# Substitutions in a minibinder against a cupin domain

The target is a cupin type-2 domain-containing protein.

Target sequence: MTQSFWFFGSYLTILADRTTTGGQYDLIEGYFPPGSQTPPHRHTRYLEQLYVLEGEFTIWAGENKLVLSTGESFLIPVGTPHVVATIGDRPARGLIIATPSAFARLIAAVGTQDKTETPDMALFDRVSAEIGDEILGSSGTLPSAATKT

Starting minibinder sequence: DVSVEEFMRMSPEEKREELRRRLRRGFIEYVVREGIMTREEAEEVFDKVFEELTPDEYEELMILFVFYFGQDLIPVVKLFLQVARRKAQ

All structures and binding effects described here are computed, and none has been measured.

1. E59R is predicted to strengthen binding. In the starting design, Glu59 on the binder's helix 4 rests against target Ser138. Arginine reverses the charge and forms a salt bridge with target Asp125. That aspartate also lies close to the binder's Glu60, so a positive side chain plausibly suits this acidic neighbourhood. The variant becomes the template, the best design so far, on which further substitutions are made.

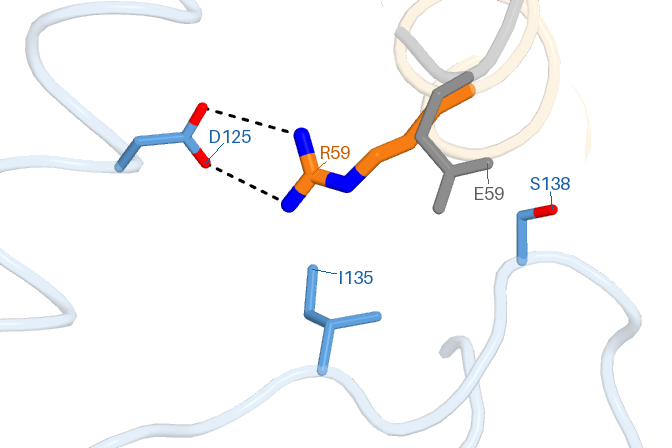
E59R, with the old side chain in gray, the new one in orange, and target Asp125, Ile135 and Ser138 in blue. In every panel, a dashed line is a polar contact in that particular model; the text counts only contacts that most of the models share.

2. R59S + F67M gives much lower predicted affinity than the template. Serine gives up the salt bridge and only grazes target Ser138. Further along helix 4, Phe67 lies against target Phe8, Thr38 and Pro39, whereas methionine misses Thr38. A flexible chain may fill this site less well than a flat ring, although the variant does not separate the two substitutions. Neither is kept.

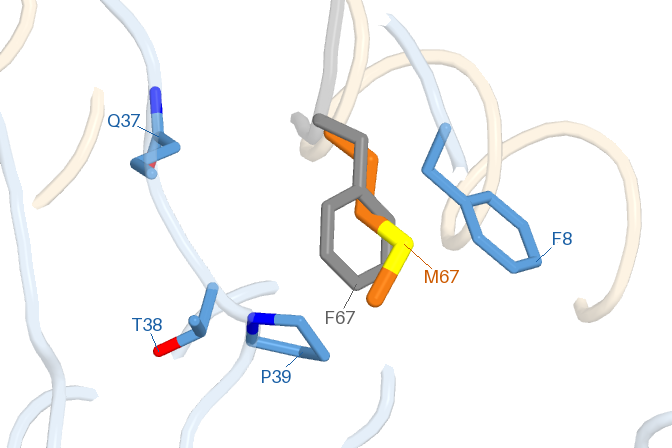
F67M beside target Phe8, Gln37, Thr38 and Pro39.

3. Y68L + P75S leaves predicted binding about the same. Tyr68 on binder helix 4 contacts target Phe8 and Gly9 and hydrogen-bonds to the Gly9 backbone, while leucine scarcely reaches either residue. On helix 5, Ser75 loses proline's contact with target Thr116 but retains the backbone hydrogen bond to Thr118. Contacts gained by binder Val4 and Met8 may offset losses here and elsewhere. The template stands.

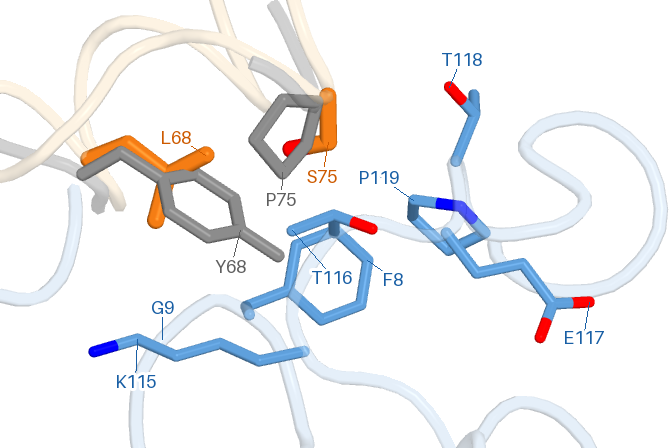
Y68L + P75S with target Phe8, Gly9 and the stretch from Lys115 to Pro119.

4. V4F + E60D is expected to help. On binder helix 1, Val4 touches target Gly35 and Ile87, whereas the larger phenylalanine lies against Gln37 and Val83. Asp60, like the glutamate before it, contacts target Met121 and sits near the negative charge of Asp125. Elsewhere, binder Met8 moves from target Trp60 to Pro40, and the backbones of binder Val66 and Phe67 gain hydrogen bonds to target Gln37. The gain may come from this adjusted fit, but neither substitution can be credited alone. Both enter the template.

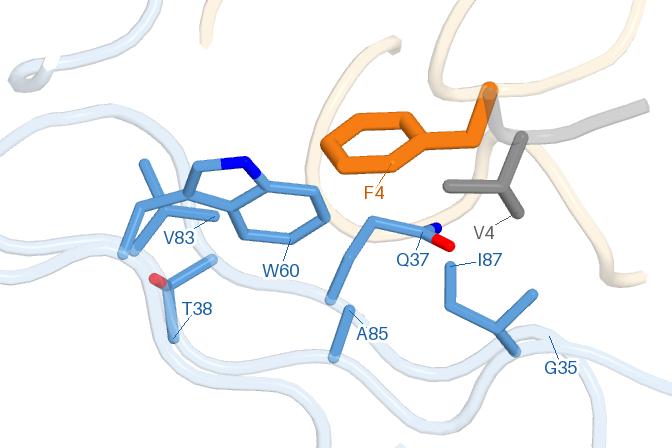
V4F among target residues including Gly35, Gln37, Val83 and Ile87.

5. With L64V + Y68F, the design is far less likely to bind, by the model. In the template, Leu64 contacts target Phe8 and Pro119, and Tyr68 contacts target Phe8 and Gly9. Both replacements turn up at target Tyr25 instead, Phe68 only marginally, and the hydrogen bonds from binder residues 68 and 71 to the Gly9 backbone disappear. The binder has shifted, perhaps because trimming neighbouring side chains on helix 4 loosens its seat. The pair is discarded.

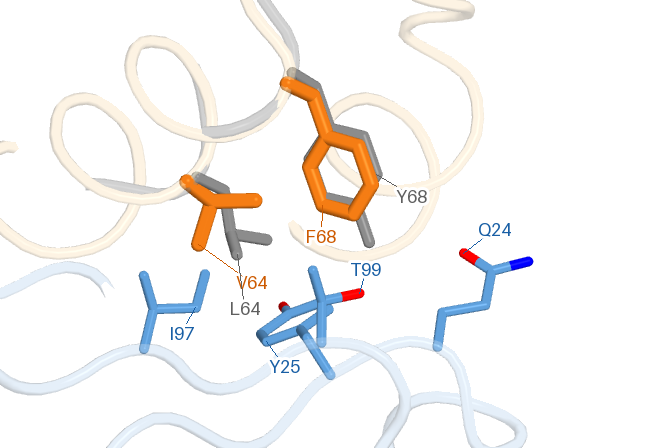
L64V + Y68F near target Gln24, Tyr25, Ile97 and Thr99, with the old binder laid onto the new pose.

6. M8I + L64I + F69S makes little difference to predicted affinity. Met8 on helix 1 lies against target Pro40, Gly140 and Leu142, while isoleucine only brushes Leu142 and Ala146. Ile64 keeps target Pro119 but loses Phe8. In the binder loop after helix 4, Ser69 turns a faint contact with target Gln37 into a hydrogen bond, which may compensate for the reduced packing. None of the three is carried forward.

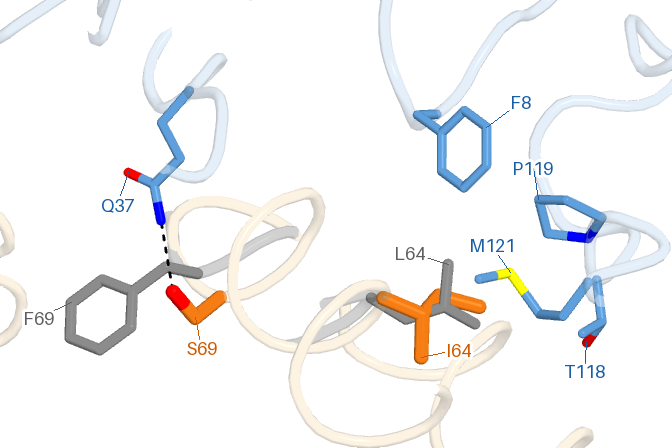
L64I and F69S with target Phe8, Gln37, Thr118, Pro119 and Met121.

7. K15R + K78F is predicted to weaken binding severely. Lys15 on binder helix 2 rests on target Ser139 and Gly140, and Lys78 on helix 5 touches target Thr118 and hydrogen-bonds to the Thr116 backbone. The variant cannot be placed reliably on the target, so its contacts offer no explanation. Phenylalanine cannot make lysine's side-chain hydrogen bond and arginine has a bulkier tip, so either could contribute. The template keeps both lysines.

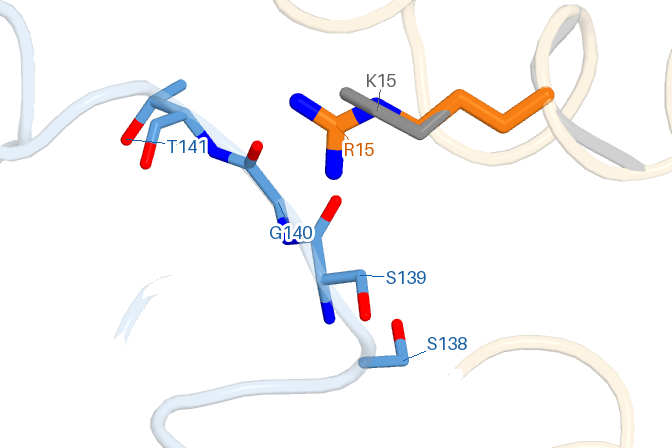
K15R beside target Ser138 to Thr141, with the variant laid onto the earlier design's pose.

8. I74V is expected neither to help nor to hurt. Both side chains, on binder helix 5, only skim target Thr116, so the missing methyl group probably matters little at this edge of the interface. Binder Met62 gains contact with target Ser138, and Leu79 replaces Lys78 against target Thr118. Ile74 stays.

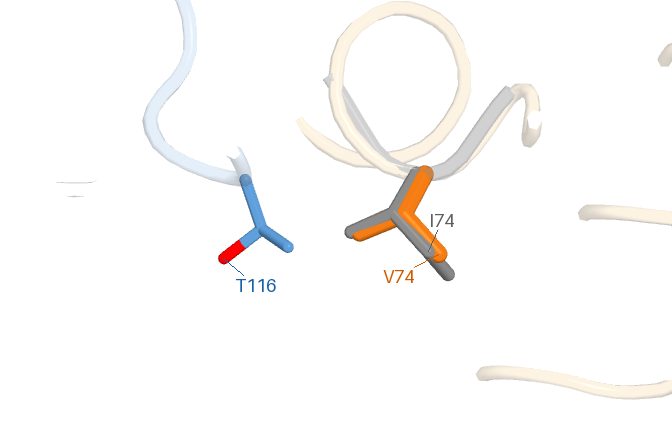
I74V next to target Thr116.

9. After D60Y, predicted affinity is essentially unchanged. Tyrosine on helix 4 keeps the contact with target Met121, extends to Ala122 and Asp125, and replaces a like-charge pairing with a hydrogen bond to Asp125. These changes look favourable, and the contacts do not explain why they bring no gain. The template retains Asp60.

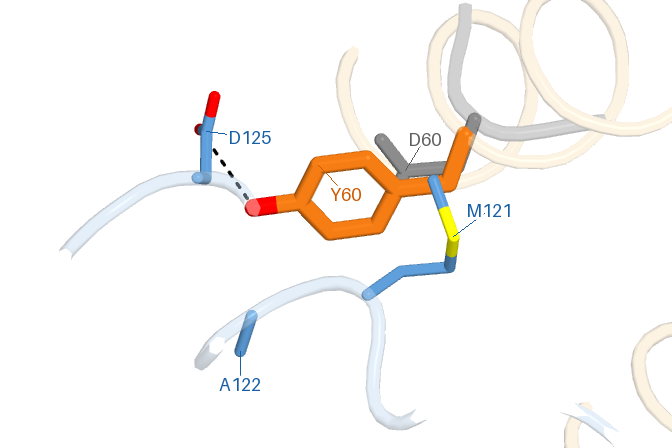
D60Y with target Met121, Ala122 and Asp125.

10. G70N is about as likely to bind as the template, by the model. Gly70, in the loop after binder helix 4, makes a backbone-to-backbone hydrogen bond with target Gly35. Asparagine instead leans on Gly35 and hydrogen-bonds to target Gln37, while binder Gln71 loses touch with target Pro33. The exchange appears roughly even, and Gly70 remains.

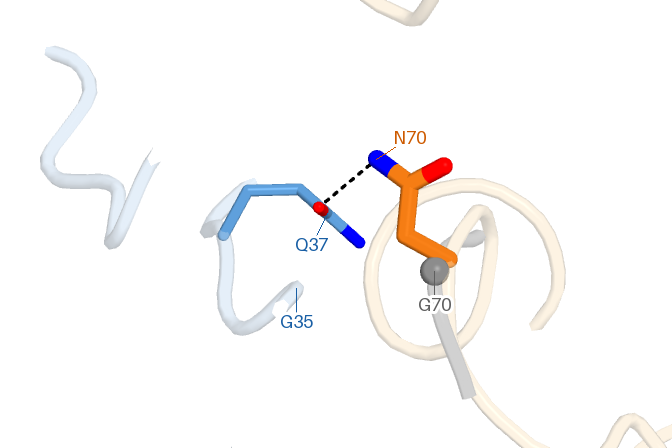
G70N beside target Gly35 and Gln37.

11. D60S + F67L + Q71D is expected to hurt greatly. No dependable bound arrangement emerges, so only the old contacts can be read. The binder gives up Asp60 beside target Met121, the ring of Phe67 against target Phe8, Thr38 and Pro39, and Gln71, which hydrogen-bonds to target Ser36 and the Gly9 backbone. Leucine lacks the broad aromatic face, and aspartate is shorter than glutamine and lacks its donor group. Either change could be costly, but none is isolated. The template is unchanged.

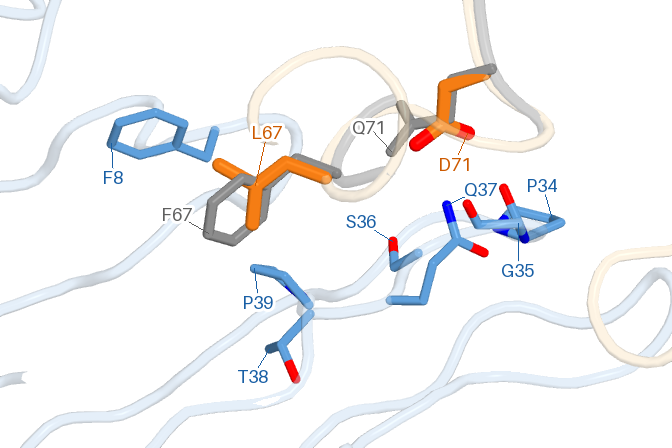
F67L and Q71D with target Phe8 and Pro34 to Pro39, the variant laid onto the earlier design's pose.

12. K15H + F67Y has no appreciable effect on predicted binding. Histidine loses Lys15's contacts with target Ser139 and Gly140 and finds no lasting partner. Tyr67 preserves the packing against target Phe8, Thr38 and Pro39 and the backbone hydrogen bond to Gln37. Set beside variants 2 and 11, this suggests that position 67 needs an aromatic ring and can accommodate a hydroxyl. Neither substitution is adopted.

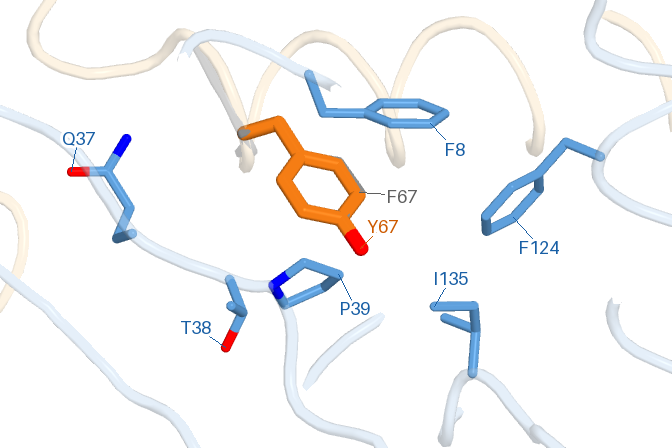
F67Y among target Phe8, Gln37, Thr38, Pro39, Phe124 and Ile135.

13. For K15L + F67Y + I74P, predicted affinity is lower. Leu15 hardly reaches target Ser139 and Gly140, Tyr67 keeps its packing but loses the backbone hydrogen bond to target Gln37, and Pro74 settles against target Thr116. Contacts along binder helix 1 also rearrange. Since Tyr67 is tolerated in variant 12, suspicion falls on the other substitutions or the combination; proline, which lacks a backbone NH, could distort helix 5. The variant is set aside.

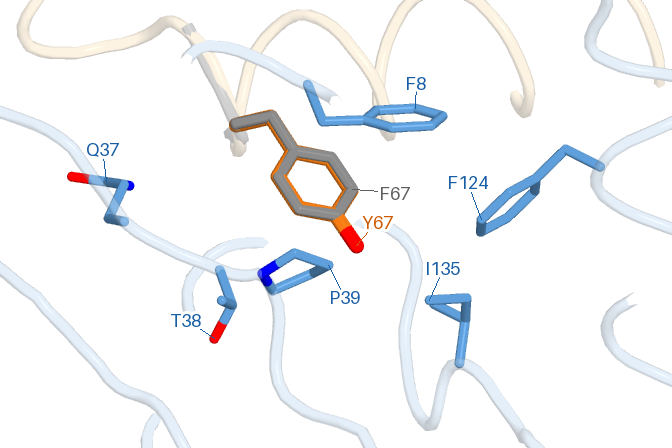
F67Y in this variant, with target Phe8, Gln37 to Pro39, Phe124 and Ile135.

14. R59S + Y68F leaves predicted affinity roughly level. Ser59 loses the salt bridge to target Asp125, and Phe68 stays against target Phe8 and Gly9 without tyrosine's hydrogen bond. Both polar interactions seem dispensable in this template, despite the earlier gain from E59R, which may partly reflect removal of the glutamate. By inference, F67M and L64V are the likelier sources of the large losses in variants 2 and 5. The template keeps Arg59 and Tyr68.

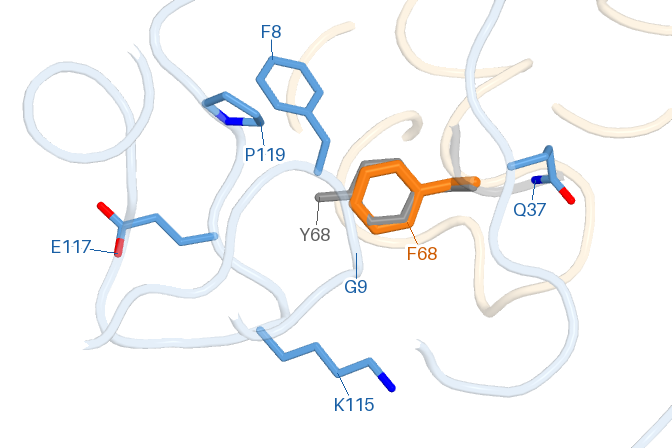
Y68F with target residues including Phe8, Gly9 and Pro119.

15. M8F is predicted neither to strengthen nor to weaken binding. The new ring on binder helix 1 covers target Pro40, Gly140 and Leu142, as methionine does, and also reaches Thr141. This loop surface seems to accept different hydrophobic side chains without rewarding extra bulk. Met8 is retained.

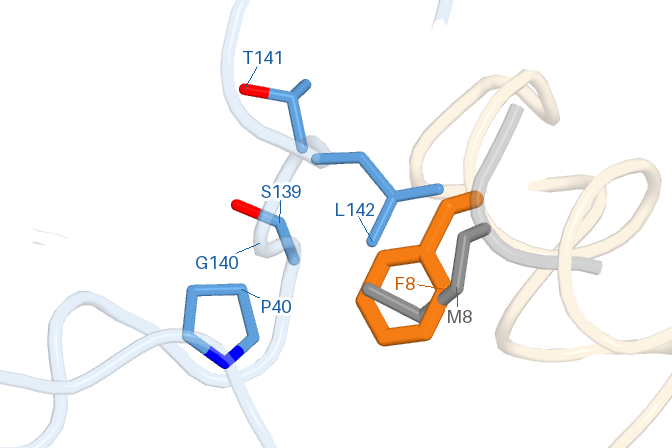
M8F beside target Pro40 and Ser139 to Leu142.

16. D56Q + F69Y + L79G makes the design more likely to bind, by the model. On helix 4, Asp56 has no steady partner, and neutral Gln56 just reaches target Asp125. Tyr69, like phenylalanine, only grazes target Gln37. On helix 5, Gly79 exchanges leucine's faint contacts with target Thr118 and Met121 for a backbone hydrogen bond to Thr118. Binder Tyr68 gains contact with target Pro119, although Lys78 loses its hold on target Thr118 and the Thr116 backbone. A closer backbone approach and less negative charge near Asp125 are both plausible causes. All three substitutions join the template.

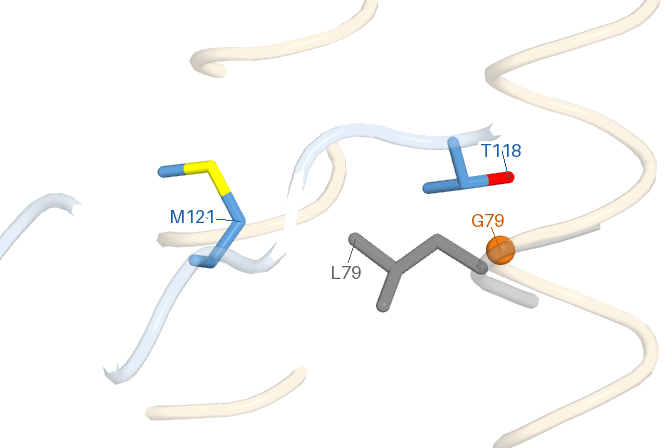
L79G with target Thr118 and Met121.

17. Q56R + M62A + P75H is predicted to weaken binding. Arg56 forms a salt bridge with target Asp125. His75 spreads along target Thr116 to Pro119, further than proline does, and hydrogen-bonds to Thr118 and the Lys115 backbone. However, Ala62 on helix 4 gives up most of methionine's contact with target Ser138 and Ser139, and binder Tyr68 and Gln71 part from target Pro119 and Gly9, respectively. These losses apparently outweigh the new interactions, and the template stands.

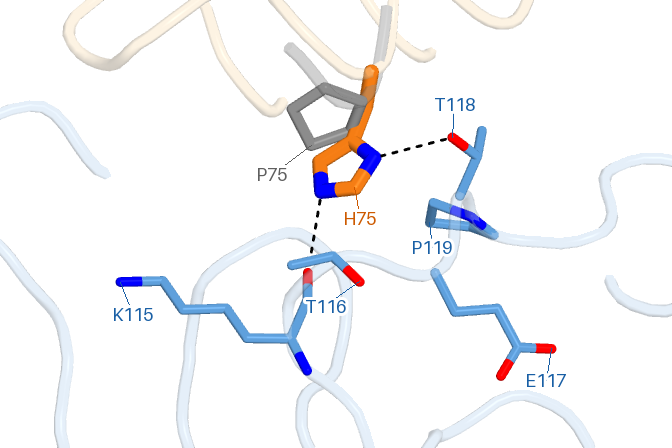
P75H alongside target Lys115 to Pro119.

The best design overall is variant 16, which carries V4F + D56Q + E59R + E60D + F69Y + L79G. Its predicted affinity is much higher than that of the starting design, and its interface is modelled with confidence.

Final sequence: DVSFEEFMRMSPEEKREELRRRLRRGFIEYVVREGIMTREEAEEVFDKVFEELTPQEYRDLMILFVFYYGQDLIPVVKGFLQVARRKAQ

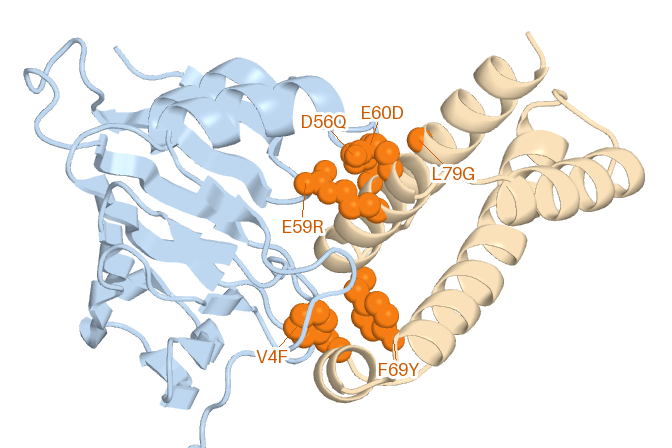
The whole final complex, with the target in pale blue, the binder in pale orange and the side chains that differ from the start as orange spheres.

The predictions favour a binder whose helix 4 presents a hydrophobic face to the target. Position 67 appears to need an aromatic ring against target Phe8, Thr38 and Pro39, and position 64 a leucine or isoleucine that reaches target Pro119. Binder Met62, Ile63, Val66 and Tyr68 extend this face, with phenylalanine or leucine also tolerated at 68. Near target Asp125, the favoured design has arginine at 59 and a neutral residue at 56, although a salt bridge is not essential and position 60 is permissive.

Around this core, the predictions favour Phe4 against target Gln37 and Val83, a hydrophobic residue at binder position 8, and Gly79 with its backbone bonded to target Thr118, though Phe4 and Gly79 are tested only in combination. The best design also keeps Glu5 paired with target Lys65, Gln71 hydrogen-bonded to target Gly9 and Ser36, and Lys78 to target Thr116. The changes to avoid, each inferred from variants with several substitutions, are a non-aromatic residue at 67, valine at 64, aspartate at 71, proline at 74, K15R together with K78F, and new peripheral contacts that come at the expense of established ones.